Biochemist: The target is a bacterial DUF995 domain-containing protein: MRAAVLLALWPALAAAETPMTGAEFQAHVGRNTFSYGYSTGTRSIADYGADQTVLWAFQGDRCVTGRWYADGKEICFANKDGTLSACWHFFLKDNRLRGLATRLGSGGPDGMEIFEISHTDQPLVCAGPDAGV

The starting design is a 69-residue minibinder: QEELTEEEQERIENSFAGRMLKHLYRAYIKEYDPGISEEELRSMSLRELEELVEEVQALRAEEEGEEQQ

Here is the predicted structure of the unmutated complex.
């Protein structure tokens, strides 16, 4: 009795645990709006625009506009003037973003997670009459 | 250790980076100390949260320990 050699063709190819490049991140986010979660249950929404702009709102807070950029393996978010918010290593898992913080402000804590809940091609609708400020 | 005017601090706290950081700092602190008051965290300025984050980082580093030889 010979054991059958099964070809391991099962889709066990999870996304590599290598962080996304800036080009990969740009291609994934496109000009779309992403709903994010955090371990604490807080939610945020990011509307990615042209020239690496992002319109962002945390649940219950107003929309604010910033930028993102790649810095080596990190994807960083900042004010237009360069004041840093946070940097992340982003990964794709089941075609959804997962990010692990590498920098928060001037410090460097890691391990905090952001994860994609969903995305859509509809723009973020801010409270009040201002669309895009 | 830059000194910021009251006006500059207010502008930064209302900016993209300031608002995002406050939310992220609160999440970071709560992961380390889930029993901390959410009301207390919400009342903290960006600077206060940043200092607390640095303290949590130092505590986590000590907790992870250095091997004694």
């Amino acid at each position: 009795m010979r054991a059958a050699v099964l070809l391991a063709l099962w889709p066990a190819l999870a996304a590599a645990e290598t962080p996304m490049t800036g080009a990969e991140f740009q291609a994934h986010v496109g000009r779309n709006t992403f709903s994010y979660g955090y371990s604490t249950g807080t939610r945020s929404i990011a509307d990615y625009g042209a020239d690496q702009t992002v319109l962002w709102a945390f649940q219950g807070d107003r929309c604010v506009t910033g930028r993102w950029y790649a810095d080596g393996k990190e994807i960083c978010f900042a004010n237009k003037d360069g004041t840093l918010s946070a940097c992340w290593h982003f990964f794709l898992k089941d075609n959804r973003l997962r990010g692990l913080a590498t920098r928060l402000g001037s410090g460097g804590p890691d391990g905090m997670e952001i994860f994609e809940i969903s995305h859509t091609d509809q723009p973020l609708v801010c409270a009040g009459p201002d669309a895009g400020v | 250790q830059e000194e910021l005017t009251e006006e500059e601090q207010e502008r930064i706290e209302n900016s993209f980076a300031g608002r995002m950081l406050k939310h992220l700092y609160r999440a970071y602190i709560k992961e380390y100390d889930p029993g901390i008051s959410e009301e207390e965290l919400r009342s903290m300025s960006l600077r206060e949260l940043e200092e607390l984050v640095e303290e949590v980082q130092a505590l986590r580093a000590e907790e992870e320990g250095e091997e004694q030889q």

Where do they meet?

Structural biologist: The binder's second helix lies across target strands bearing Tyr38, Trp56, Phe58, Phe77 and Trp88. Target loops supply Asp61, Arg62, Asn79 and Leu104. All structures and binding effects here are computed predictions, not measurements. Each trial makes substitutions in the template, the best binder so far.

Biochemist: Can I order R19Y without expecting to lose binding?

Structural biologist: Yes, binding is predicted to improve. The binder's Arg19 forms a salt bridge with the target's Asp61 but sits beside the like-charged Arg62. Tyr19 packs against the target's Phe58, Asp61, Arg62 and Val64, and hydrogen-bonds to the backbone of Phe58 and Arg62. The binder's Asn14 also gains a backbone hydrogen bond to Arg62. Better packing without repulsion probably outweighs the lost salt bridge. This becomes the template.

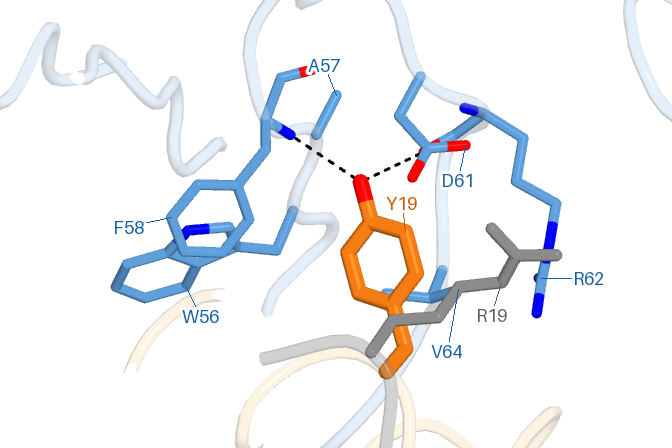
R19Y near the target's Phe58, Asp61 and Arg62, with the old side chain gray, the new one orange and target residues blue. The close-ups each come from a single predicted structure, whose polar contacts are dashed; the description keeps to bonds found in a majority of the models.

Biochemist: Assume L24V and Y28F are introduced. Is binding predicted to drop?

Structural biologist: Yes, sharply. The binder's Leu24 reaches the target's Tyr38, Trp88, Leu104 and Met112, whereas the shorter valine misses both aromatics. Binder position 28 trades the target's Asp110 and Met112 for Pro109. An underfilled hydrophobic patch is plausible, but either substitution could be responsible.

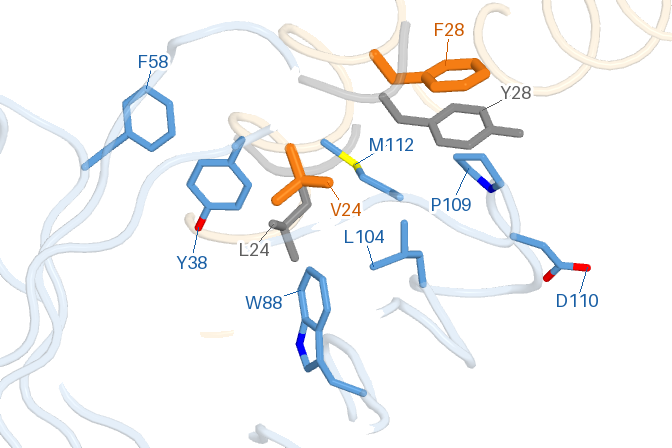
L24V and Y28F with the target's Tyr38, Trp88, Pro109 and Met112.

Biochemist: Characterise the effect of Y19K.

Structural biologist: Strongly unfavourable in the prediction. The binder's Lys19 packs only against the target's Val64, loses tyrosine's hydrogen bonds and puts positive charge beside Arg62 again. Lost contacts and repulsion probably both contribute.

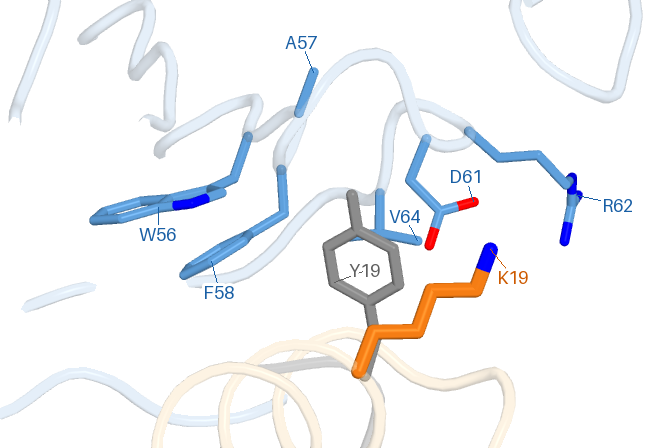
Y19K with the target's Phe58, Arg62 and Val64.

Biochemist: Relative to the template, is the variant with Y19M and Q57H modelled as tighter or looser?

Structural biologist: Much looser, by prediction. The binder's Met19 touches the target's Asp61 and Val64 but loses the packing and hydrogen bonds with Phe58 and Arg62. In the binder's fourth helix, His57 rests on the target's Pro109, which glutamine only grazes. I suspect losing tyrosine hurts even without added charge, though the substitutions aren't separated.

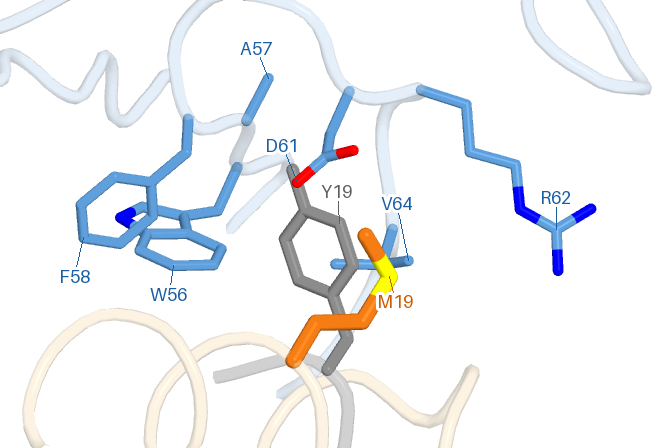
Y19M with the target's Phe58, Asp61 and Val64.

Biochemist: Rate M20I with Y25F as positive, negative or null for predicted affinity.

Structural biologist: Positive, most likely. The binder's Ile20 keeps methionine's contacts with the target's Trp56 and Phe58 but gives up Ser85. Its Phe25 stays on the target's Leu104 and adds Gly108, while its Ala17 gains a backbone hydrogen bond to Ser85. A less flexible side chain and a ring without a hydroxyl may suit these nonpolar surfaces, but neither earns the credit alone. Both join Tyr19 in the template.

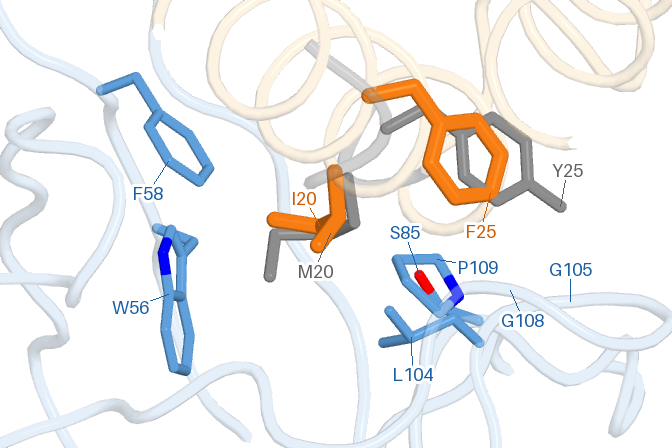
M20I and Y25F with the target's Trp56, Phe58, Leu104 and Gly108.

Biochemist: Is Y19T likely to strengthen binding in the model?

Structural biologist: No, it is predicted to weaken it. The binder's Tyr19 now covers the target's Ala57 as well, while threonine touches only Val64. Its hydroxyl is apparently on too short a side chain to make tyrosine's hydrogen bonds.

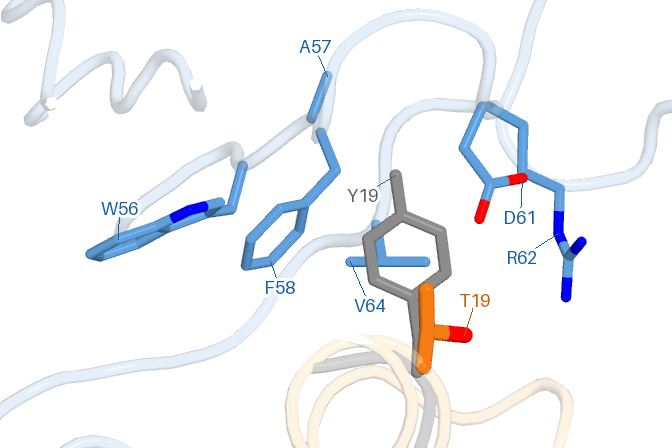
Y19T with the target's Ala57, Phe58, Arg62 and Val64.

Biochemist: Could I order E31K and expect to keep binding?

Structural biologist: Yes, predicted binding holds steady. The binder's Glu31 only brushes the target's Ser39 and Thr40. Lysine hydrogen-bonds to the Ser39 backbone and packs against Thr40, but the binder's Ala27 loses Thr40 and its Tyr28 loses Met112. Gains and losses may cancel at this edge of the site. The template keeps Glu31.

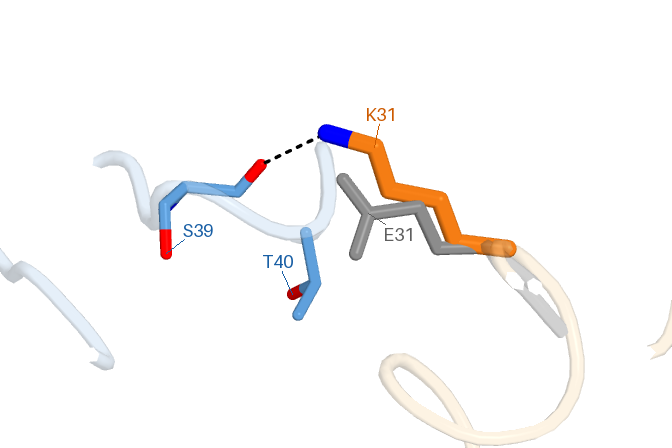
E31K with the target's Ser39 and Thr40.

Biochemist: Suppose F16V goes in. Is binding predicted to drop?

Structural biologist: Yes, steeply. The binder's Phe16 sits among the target's Val54, Trp56, Val64, Thr65, Gly66, Phe77 and Ala78. Valine keeps only Trp56, Gly66 and Phe77, and binder residues 15 to 17 lose their hydrogen bonds to the target's Asn79. The ring probably both fills this hollow and positions the neighbouring backbone.

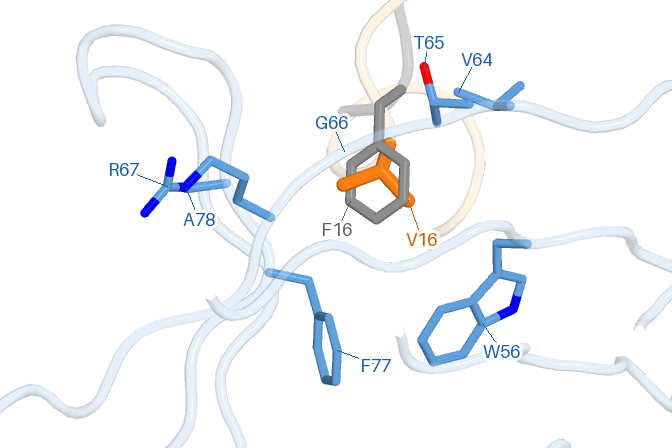
F16V with the target's Trp56, Val64, Gly66 and Phe77.

Biochemist: How would you characterise Y19R with E31D?

Structural biologist: Very unfavourable for predicted binding. The binder's Arg19 regains its salt bridge to the target's Asp61, but also the repulsion from Arg62, and loses tyrosine's backbone hydrogen bonds. Asp31, like the binder's glutamate, hardly meets the target. Position 19 is the likelier cause, since the first trial compares arginine and tyrosine directly.

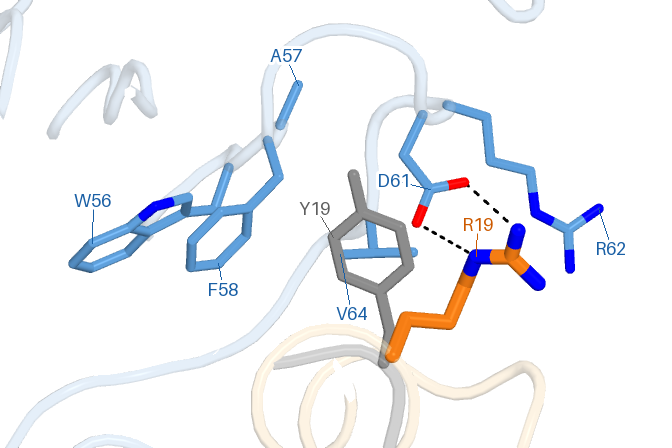
Y19R with the target's Phe58, Asp61 and Arg62.

Biochemist: Is E31K with S43A expected to be tighter or looser than the template?

Structural biologist: Neither; predicted affinity is about the same. The binder's Lys31 again engages the target's Ser39 and Thr40. Position 43, in the binder's third helix, makes no lasting contact as serine or alanine. Even a new salt bridge from the binder's Arg11 to the target's Asp81 brings no net gain, so neither substitution is kept.

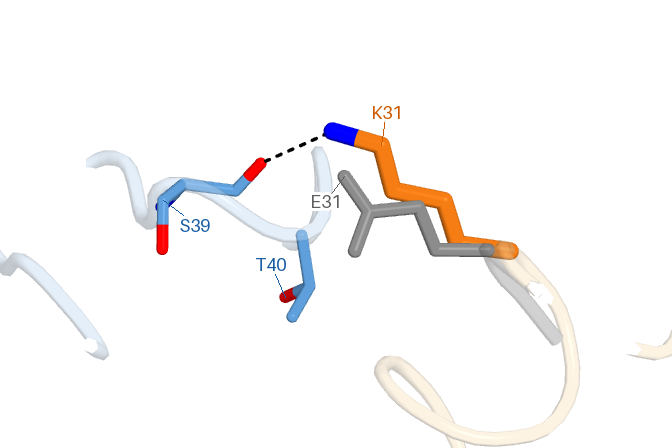
E31K beside the target's Ser39 and Thr40.

Biochemist: Rate F16L for predicted affinity: positive, negative or null?

Structural biologist: Negative, most likely, though less so than valine. The binder's Leu16 reaches the target's Val64 as well as Trp56, Gly66 and Phe77, but the hydrogen bonds to Asn79 still disappear. The order of phenylalanine, leucine, then valine suggests that this hollow rewards fuller occupation.

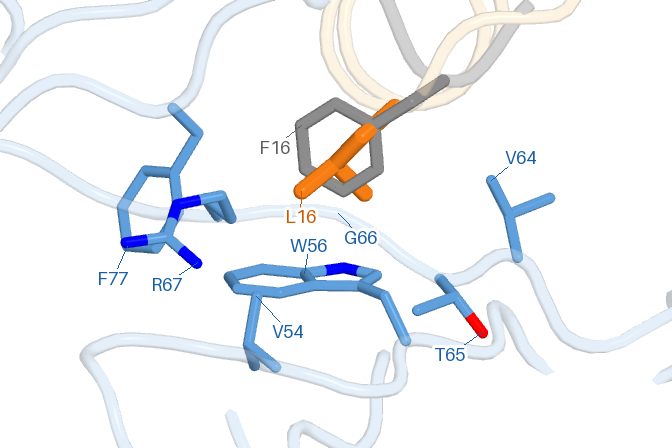
F16L with the target's Val54, Trp56, Val64 and Phe77.

Biochemist: Is A17Q likely to strengthen predicted binding?

Structural biologist: No, the prediction is much weaker. The binder's Ala17 nestles against the target's Thr83 and Ser85, with backbone hydrogen bonds to Asn79 and Ser85. Glutamine may be too large for so close an approach, but the variant has no reliable placement to confirm that.

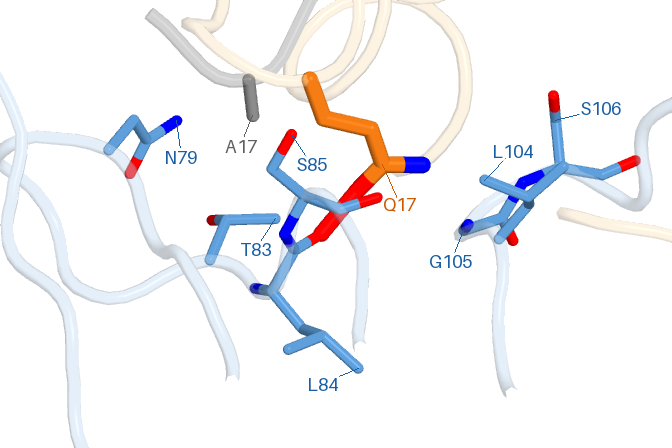
A17Q with the target's Asn79, Thr83 and Ser85.

Biochemist: Can I order N14Y with L21F without expecting weaker binding?

Structural biologist: No, predicted binding falls a long way. In the template, Asn14 ends the binder's first helix and makes a backbone hydrogen bond with the target's Arg62, while its Leu21 lies against the target's Ser85, Leu104 and Gly105. Either new ring could crowd the interface, but the variant's position is too uncertain to tell.

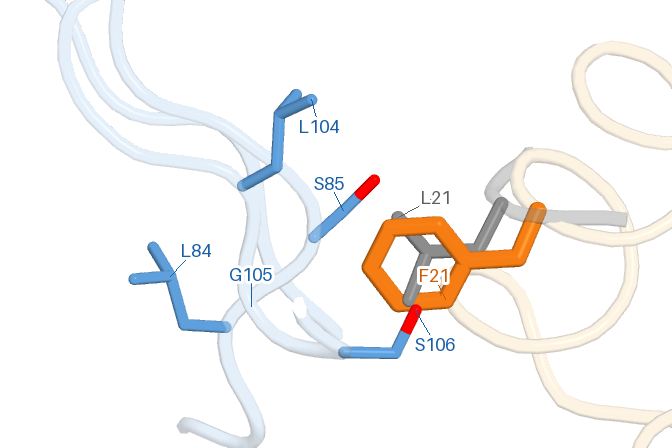
L21F with the target's Ser85, Leu104 and Gly105.

Biochemist: Assume S15T is introduced. Is binding predicted to drop?

Structural biologist: Yes, and by a lot. The binder's Ser15, in the loop before the second helix, hydrogen-bonds to the target's Asn79. Threonine does too, so the contacts don't explain the loss. Its extra methyl might strain the turn, but that is a guess.

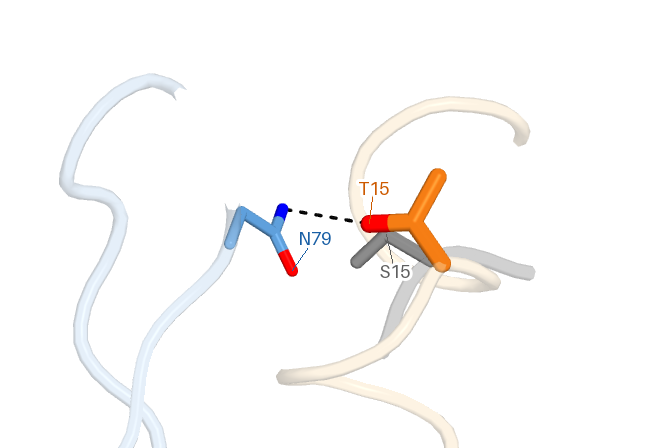
S15T with the target's Asn79.

Biochemist: Characterise the effect of E31R.

Structural biologist: Neutral: predicted binding is essentially unaltered. The binder's Arg31 packs against the target's Thr40, which glutamate only skims, while its Tyr28 loses the target's Met112. As with lysine, reversing the charge seems to matter little beside these uncharged residues. The template stands.

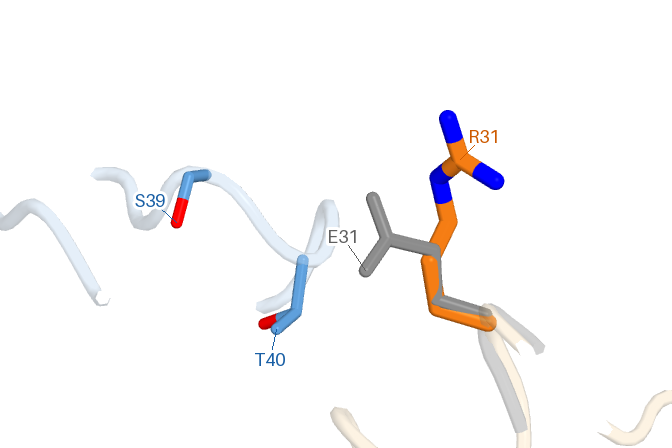
E31R with the target's Ser39 and Thr40.

Biochemist: Is Y19N with L24Q modelled as tighter or looser than the template?

Structural biologist: Far looser, by prediction, and without a dependable binding arrangement. The binder gives up Tyr19's ring and puts a polar amide where Leu24 meets the target's Tyr38, Phe58, Trp88 and Met112. Both substitutions plausibly cost packing, but their shares are unknown.

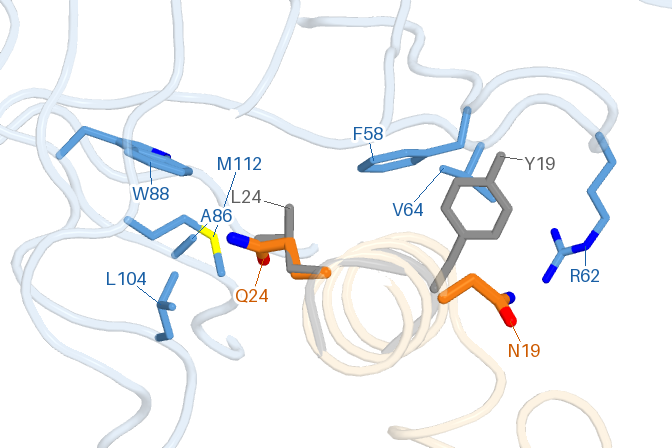
Y19N and L24Q laid onto the earlier design's pose, with the target's Phe58, Arg62, Trp88 and Met112.

Biochemist: Which design is best overall?

Structural biologist: The template carrying R19Y, M20I and Y25F. Its interface is confidently modelled, and it is predicted to bind far better than the start. Its sequence is: QEELTEEEQERIENSFAGYILKHLFRAYIKEYDPGISEEELRSMSLRELEELVEEVQALRAEEEGEEQQ

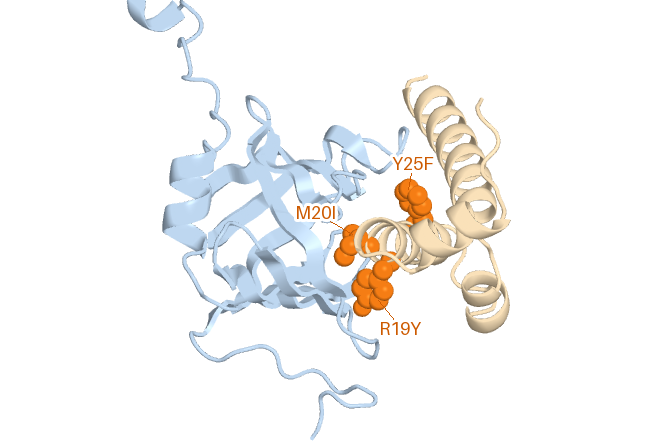
The final complex, with the target pale blue, the binder pale orange and side chains that differ from the start as orange spheres.

Biochemist: So what does this target want from a binder?

Structural biologist: The predictions favour a helix presenting a well-fitted hydrophobic face. Binder position 16 wants a large ring, phenylalanine, against the target's Trp56 and Phe77. Position 19 wants tyrosine, which combines packing with hydrogen bonds to the target's backbone at Phe58 and Arg62. The binder's Ser15 and small Ala17 are best kept beside the target's Asn79.

With less certainty, because they change only in pairs, the predictions favour isoleucine at binder position 20 with phenylalanine at 25, leucines at 21 and 24, and keeping Asn14 and Tyr28. Position 31 accepts either charge, and extra contacts there bring no predicted benefit.

They argue against shrinking 16, enlarging 15 or 17, and trading Tyr19 for a short side chain or a positive charge beside the target's Arg62.